The starting design was an 88-residue helical minibinder that sat with its fourth and fifth helices against a largely helical face of its target, a bacterial anti-sigma factor antagonist.

Target sequence: MTNYQSRLRIKKVDDVTRVEFIDRNILDEGNIQAIGEEITDLIDQETVPKLLISFANVDHLSSSALGTLITISRRVKNRGGELRLSDIDPQIYDVFVITRLNKIFDIHETSEDAIKSFQA

Starting binder sequence: GSSSSSAAASVEQLAEFIRRNPEFVERIARELGVEYDVDRIIALLRRRGGQASEETARRLGRYAELLQDSDEEEIEAVLRLIILALKQ

On binder helix 4, Arg59 and Arg62 formed salt bridges with the target's Glu29, and Leu66 lay against the target's Ile70 and Arg74. On helix 5, Ala77, Leu81 and Leu84 covered a mostly nonpolar patch formed by target residues Leu66, Ile98, Thr99 and Leu101. All structures and outcomes described here are predictions from a model, and none was checked by experiment.

## Round 1: D69E/D71G/A77G

The swaps D69E/D71G/A77G were strongly disfavored by the calculation. The binder's Asp69 had held the target's Arg74 through a salt bridge and a backbone hydrogen bond, Asp71 had grazed target Lys77, and Ala77 had rested on target Leu101. The variant could not be placed reliably on the target. Glycine may have destabilized helix 5, although the swaps were not separated.

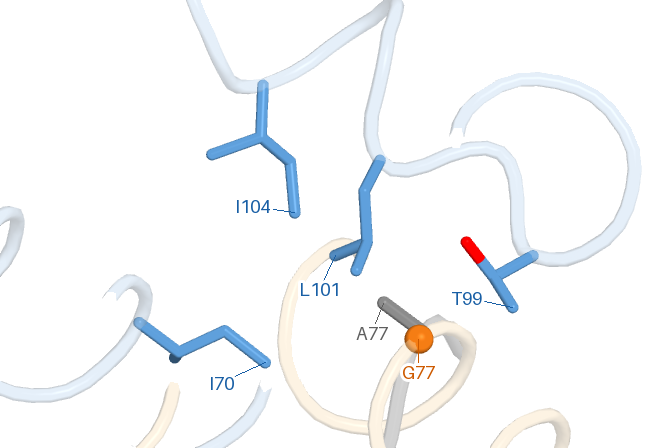
A77G, with the old side chain in gray, the new residue in orange and target residues Ile70, Thr99, Leu101 and Ile104 in blue. Dashes in these pictures mark polar contacts in a single prediction; only those that persist from model to model count as bonds in the text.

## Round 2: E54R

E54R was predicted to be harmless but brought no gain, so the starting sequence remained the working design. Neither side chain made a lasting contact with the target, which probably explains why reversing the charge mattered so little.

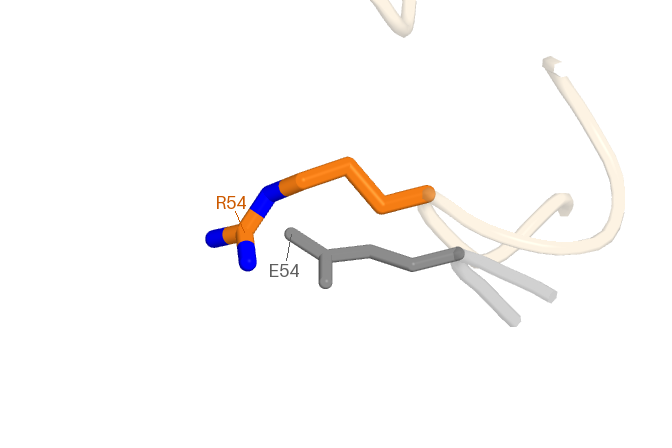
E54R, with no target residue near enough to be drawn.

## Round 3: E74P

With E74P, the design was far less likely to bind, by the model. The binder's Glu74 had lain against target Ile70 and Arg74, and the proline variant had no dependable binding mode. Proline lacks a backbone amide hydrogen and restricts the chain, so it may have distorted the start of helix 5 as well as removing those contacts.

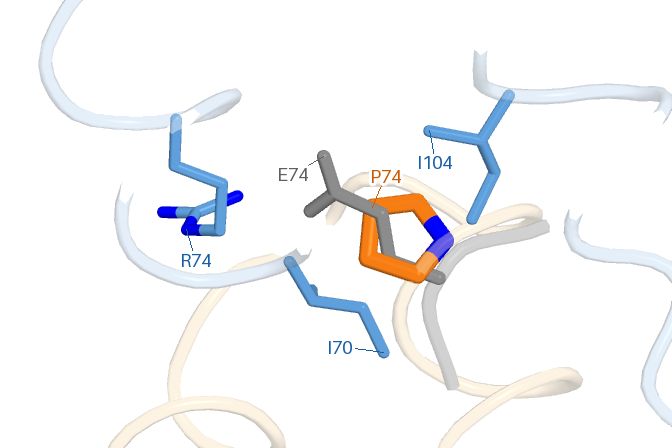
E74P beside target residues Ile70, Arg74 and Ile104.

## Round 4: L32W/E74Q/E76W

The combination L32W/E74Q/E76W was predicted to be very harmful. The binder's Leu32 had touched target Ile98, Glu74 had met target Ile70 and Arg74, and Glu76 had paired with target Arg100. No convincing complex remained. Either the bulk of two tryptophans or the loss of two negative charges near target arginines could have been responsible.

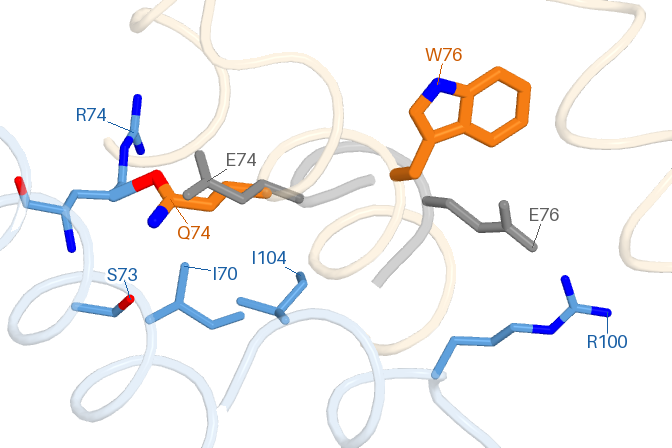
E74Q and E76W with target residues Ile70, Arg74, Arg100 and Ile104.

## Round 5: R62T/D69N/R80D

The calculation heavily disfavored R62T/D69N/R80D. Three polar attachments were altered at once: binder Arg62 to target Glu29 and Ser64, binder Asp69 to target Arg74, and binder Arg80 to the backbone of target Ile98. The shorter or uncharged replacements presumably could not keep them all, but the variant's placement was too uncertain to show which mattered.

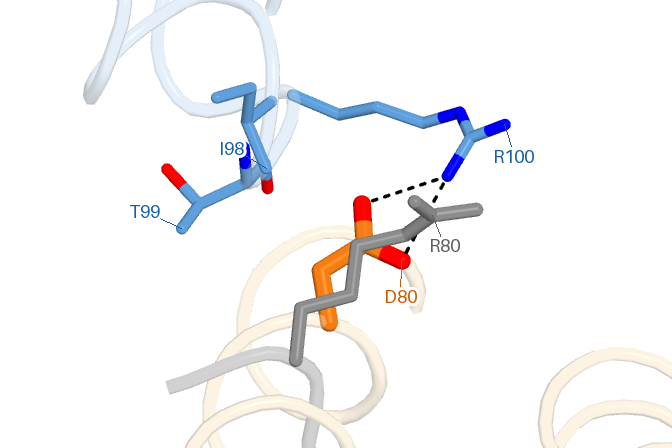
R80D next to target residues Ile98, Thr99 and Arg100.

## Round 6: A77S/A85E

A77S/A85E was favored by the calculation and became the working design. The binder's Ser77 kept alanine's contact with target Leu101 and added a hydrogen bond to the backbone of target Thr99. Binder position 85 had no steady partner before or after. Elsewhere, binder Ser70 gained a hydrogen bond to target Arg74, while binder Asp69 lost its salt bridge to that residue. A small hydroxyl satisfying a backbone group is a plausible source of the gain, though A77S was never tried alone.

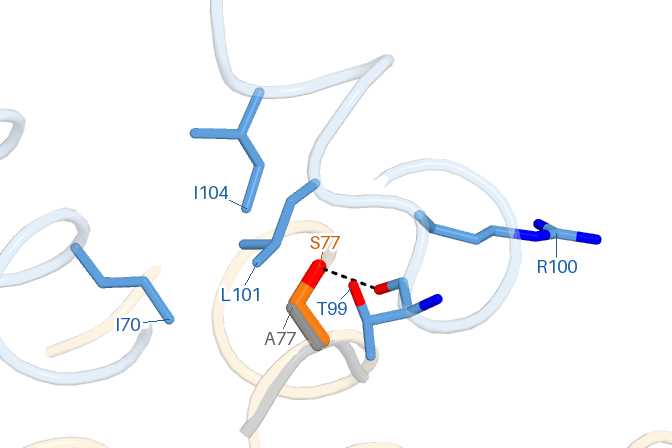
A77S among target residues Ile70, Thr99, Arg100, Leu101 and Ile104.

## Round 7: L81I

The swap L81I was predicted to be helpful and was carried forward. Isoleucine touched the same target residues as leucine, Leu66 and Thr99, so the contacts did not explain the improvement. Its branch lies closer to the backbone and may have fitted this surface more snugly.

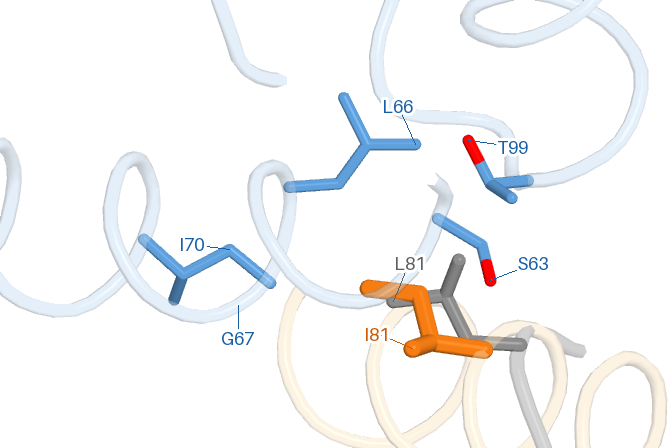
L81I facing target residues Ser63, Leu66, Gly67, Ile70 and Thr99.

## Round 8: R59M/Y63F/L79I

R59M/Y63F/L79I made the design more likely to bind, by the model, and all three swaps were kept. The binder's Met59 gave up arginine's salt bridge with target Glu29 and only brushed target Ser63 and Ser64. Binder Phe63 settled against target Ser63, whereas tyrosine had scarcely reached target Ser64. Binder position 79 stayed out of the interface.

Nearby, binder Arg62 gained a hydrogen bond to target Thr71. Less polar side chains may have let helix 4 seat better, but no single swap could be credited.

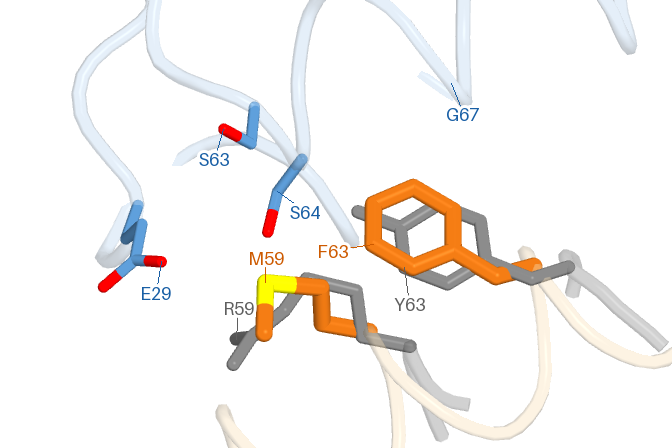
R59M and Y63F with target residues Glu29, Ser63, Ser64 and Gly67.

## Round 9: D71E/E74S/E85P

D71E/E74S/E85P was predicted to be harmful and was dropped. In the working design, binder Glu74 formed salt bridges with target Arg74 and Lys77 and lay against target Ile70 and Ile104. Serine kept only a faint touch on Ile104. Binder Glu85 by now hydrogen-bonded to target Ser63, a bond that proline lost, and Glu71 lost aspartate's slight contact with target Lys77. Removing the acid from position 74 seems the likeliest cause, though a proline within helix 5 could also have contributed.

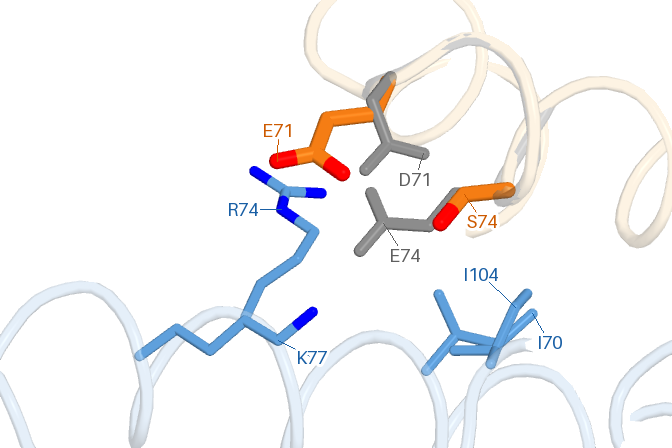
E74S and D71E near target residues Ile70, Arg74, Lys77 and Ile104.

## Round 10: R62Y

R62Y left the design less likely to bind, by the model. The binder's Arg62 had stretched across target Gly67 and Thr68, hydrogen-bonding to Thr68 and Thr71. Tyrosine instead leaned on target Ser64 and made neither bond, and binder Glu74 lost its salt bridge with target Lys77. This polar surface appeared to suit a long, flexible hydrogen-bond donor better than a rigid ring.

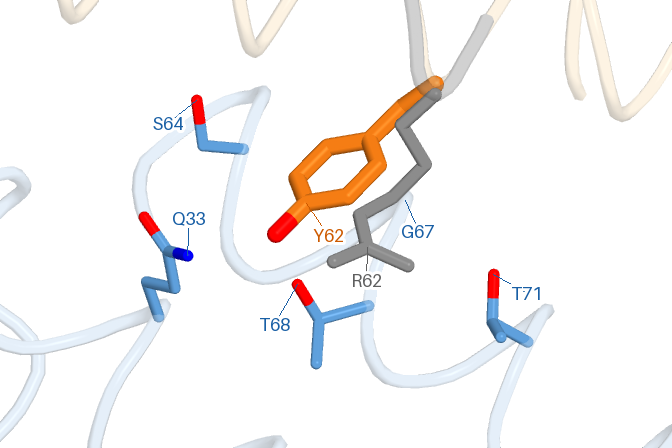
R62Y with target residues Ser64, Gly67, Thr68 and Thr71.

## Round 11: E55G/E73D

The calculation neither favored nor disfavored E55G/E73D, and the working design stood. The binder's Glu55 had pressed against target Glu29 despite their like charges, so glycine may have traded lost contact for relief from repulsion. Binder position 73 only skimmed the target with either acid.

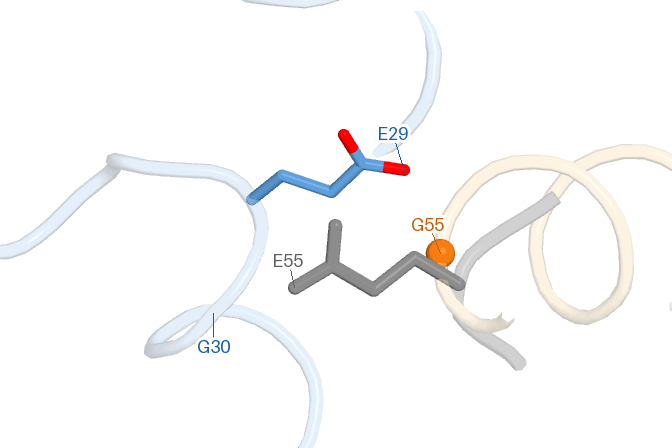
E55G opposite target residues Glu29 and Gly30.

## Round 12: I81W

I81W was strongly disfavored by the calculation. Tryptophan kept isoleucine's contacts, which now included target Ser63 alongside Leu66 and Thr99, and it also reached target Gly67. However, binder Arg58 lost its hold on target Gln33, and binder Arg62 lost its hydrogen bond to target Thr71. The large ring probably pushed helix 4 out of position, so that extra local contact came at the expense of the wider interface.

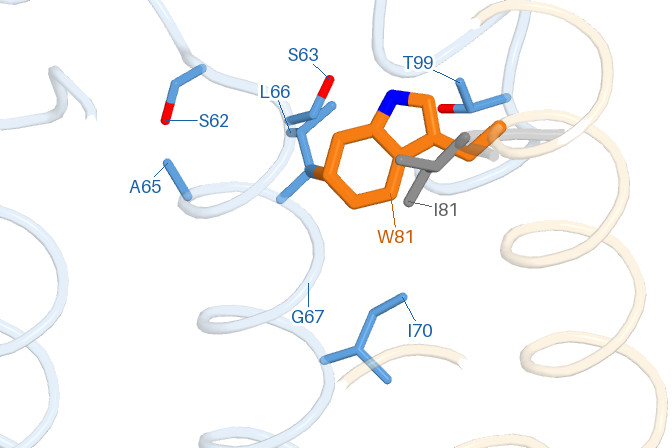
I81W against target residues Ser63, Leu66, Gly67, Ile70 and Thr99.

## Round 13: E65Q

The swap E65Q was predicted to be harmless, without being an improvement, and was not kept. Neither glutamate nor glutamine engaged the target steadily. Binder Leu66 lost its contact with target Arg74 at no evident cost.

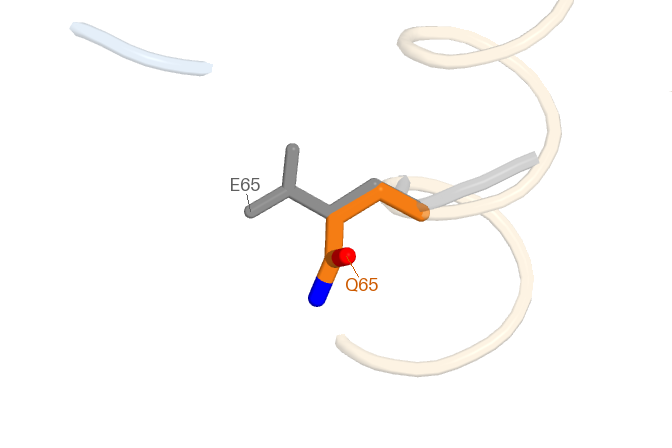
E65Q, with no target residue close enough to appear.

## Round 14: Y36W/E76D

With Y36W/E76D, the design was about as likely to bind as before, by the model, and neither swap was retained. Binder loop position 36 had no regular target partner, and either acid at position 76 only grazed target Arg100. Binder Asp71 gained a salt bridge with target Lys77 while binder Arg80 lost its hydrogen bond to the backbone of target Ile98, changes that may have offset each other.

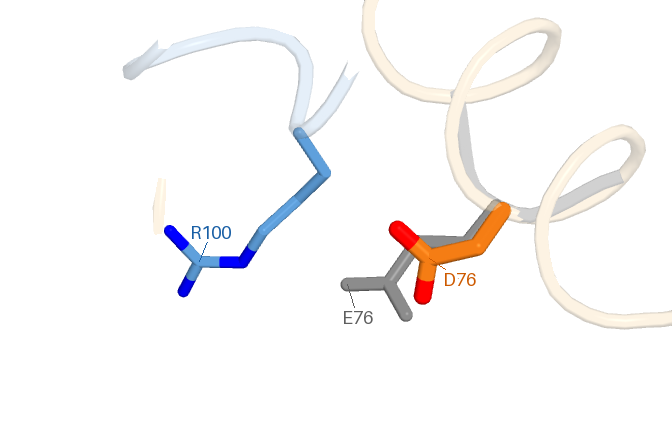
E76D beside target residue Arg100.

## Round 15: E73D

On its own, E73D was neutral in the calculation and left the working design unchanged. Glutamate had lightly touched target Lys103 and Ile104, and aspartate just reached Ile104. As in round 11, shortening this peripheral side chain seemed to matter little, even though binder Asp71 gained a salt bridge with target Lys77 here.

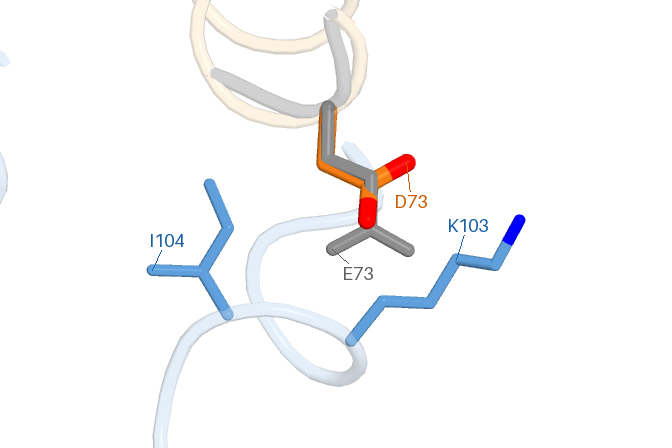
E73D near target residues Lys103 and Ile104.

## Round 16: L66V/E76T

The pair L66V/E76T was predicted to be harmful and was set aside. The binder's Leu66 had spanned target Gly67, Ile70 and Arg74, whereas valine reached only Ile70. Binder Thr76 lost a marginal contact with target Arg100, and binder Arg62 no longer bonded to target Thr71. Valine, shorter and less suited to a helix, was the more probable cause, although the loss of charge at position 76 could not be excluded.

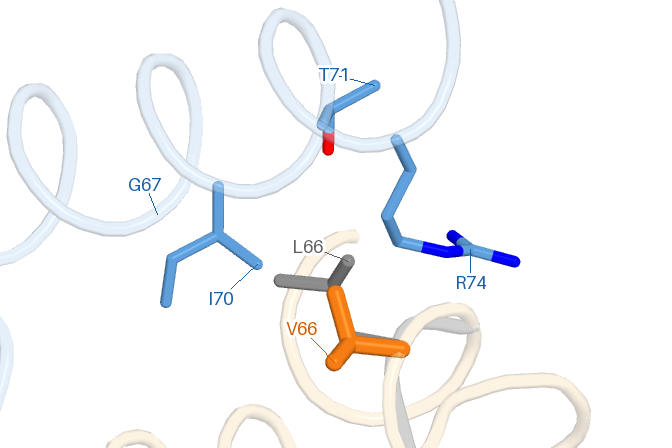
L66V with target residues Gly67, Ile70, Thr71 and Arg74.

## The resulting design

The best design was the one reached in round 8. It carried R59M/Y63F/A77S/L79I/L81I/A85E and was strongly favored over the start by the calculation.

Final binder sequence: GSSSSSAAASVEQLAEFIRRNPEFVERIARELGVEYDVDRIIALLRRRGGQASEETARMLGRFAELLQDSDEEEIESVIRIIILELKQ

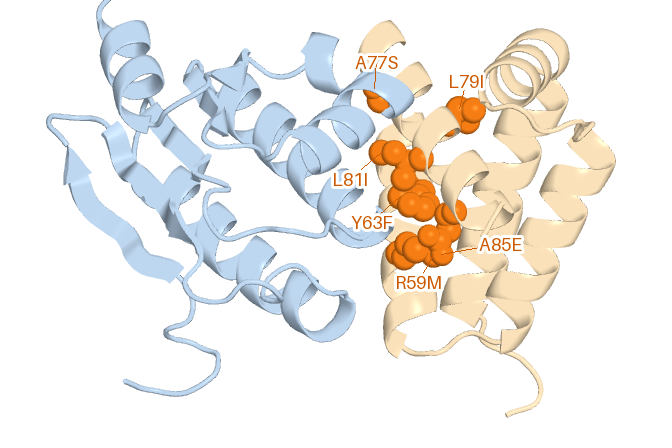
The whole final complex, with the target in pale blue, the binder in pale orange and the side chains that differ from the start as orange spheres.

Against this target, the predictions favored a nonpolar core of well-fitted side chains. Binder Ile81 lay on target Leu66 and Thr99, binder Leu66 on target Gly67 and Ile70, binder Phe63 on target Ser63, and binder Leu32 and Leu84 on target Ile98. Shape mattered most clearly at position 81, where isoleucine was preferred to leucine and greatly preferred to tryptophan.

Around that core, the favored design placed acids at binder positions 69 and 74 against target Arg74, with Glu74 also reaching target Lys77. Long hydrogen-bond donors, binder Arg58 and Arg62, met target Gln33 and target Thr68 and Thr71, respectively. A small hydroxyl at binder position 77 and an arginine at 80 bonded to the target backbone at Thr99 and Ile98.

The predictions argued against proline at binder position 74, tyrosine at 62 and tryptophan at 81. Less certainly, because these came with other swaps, they also argued against glycine at 77 and shorter side chains at 66 or 74. The swaps tried at binder positions 36, 54, 55, 65 and 73 made little predicted difference.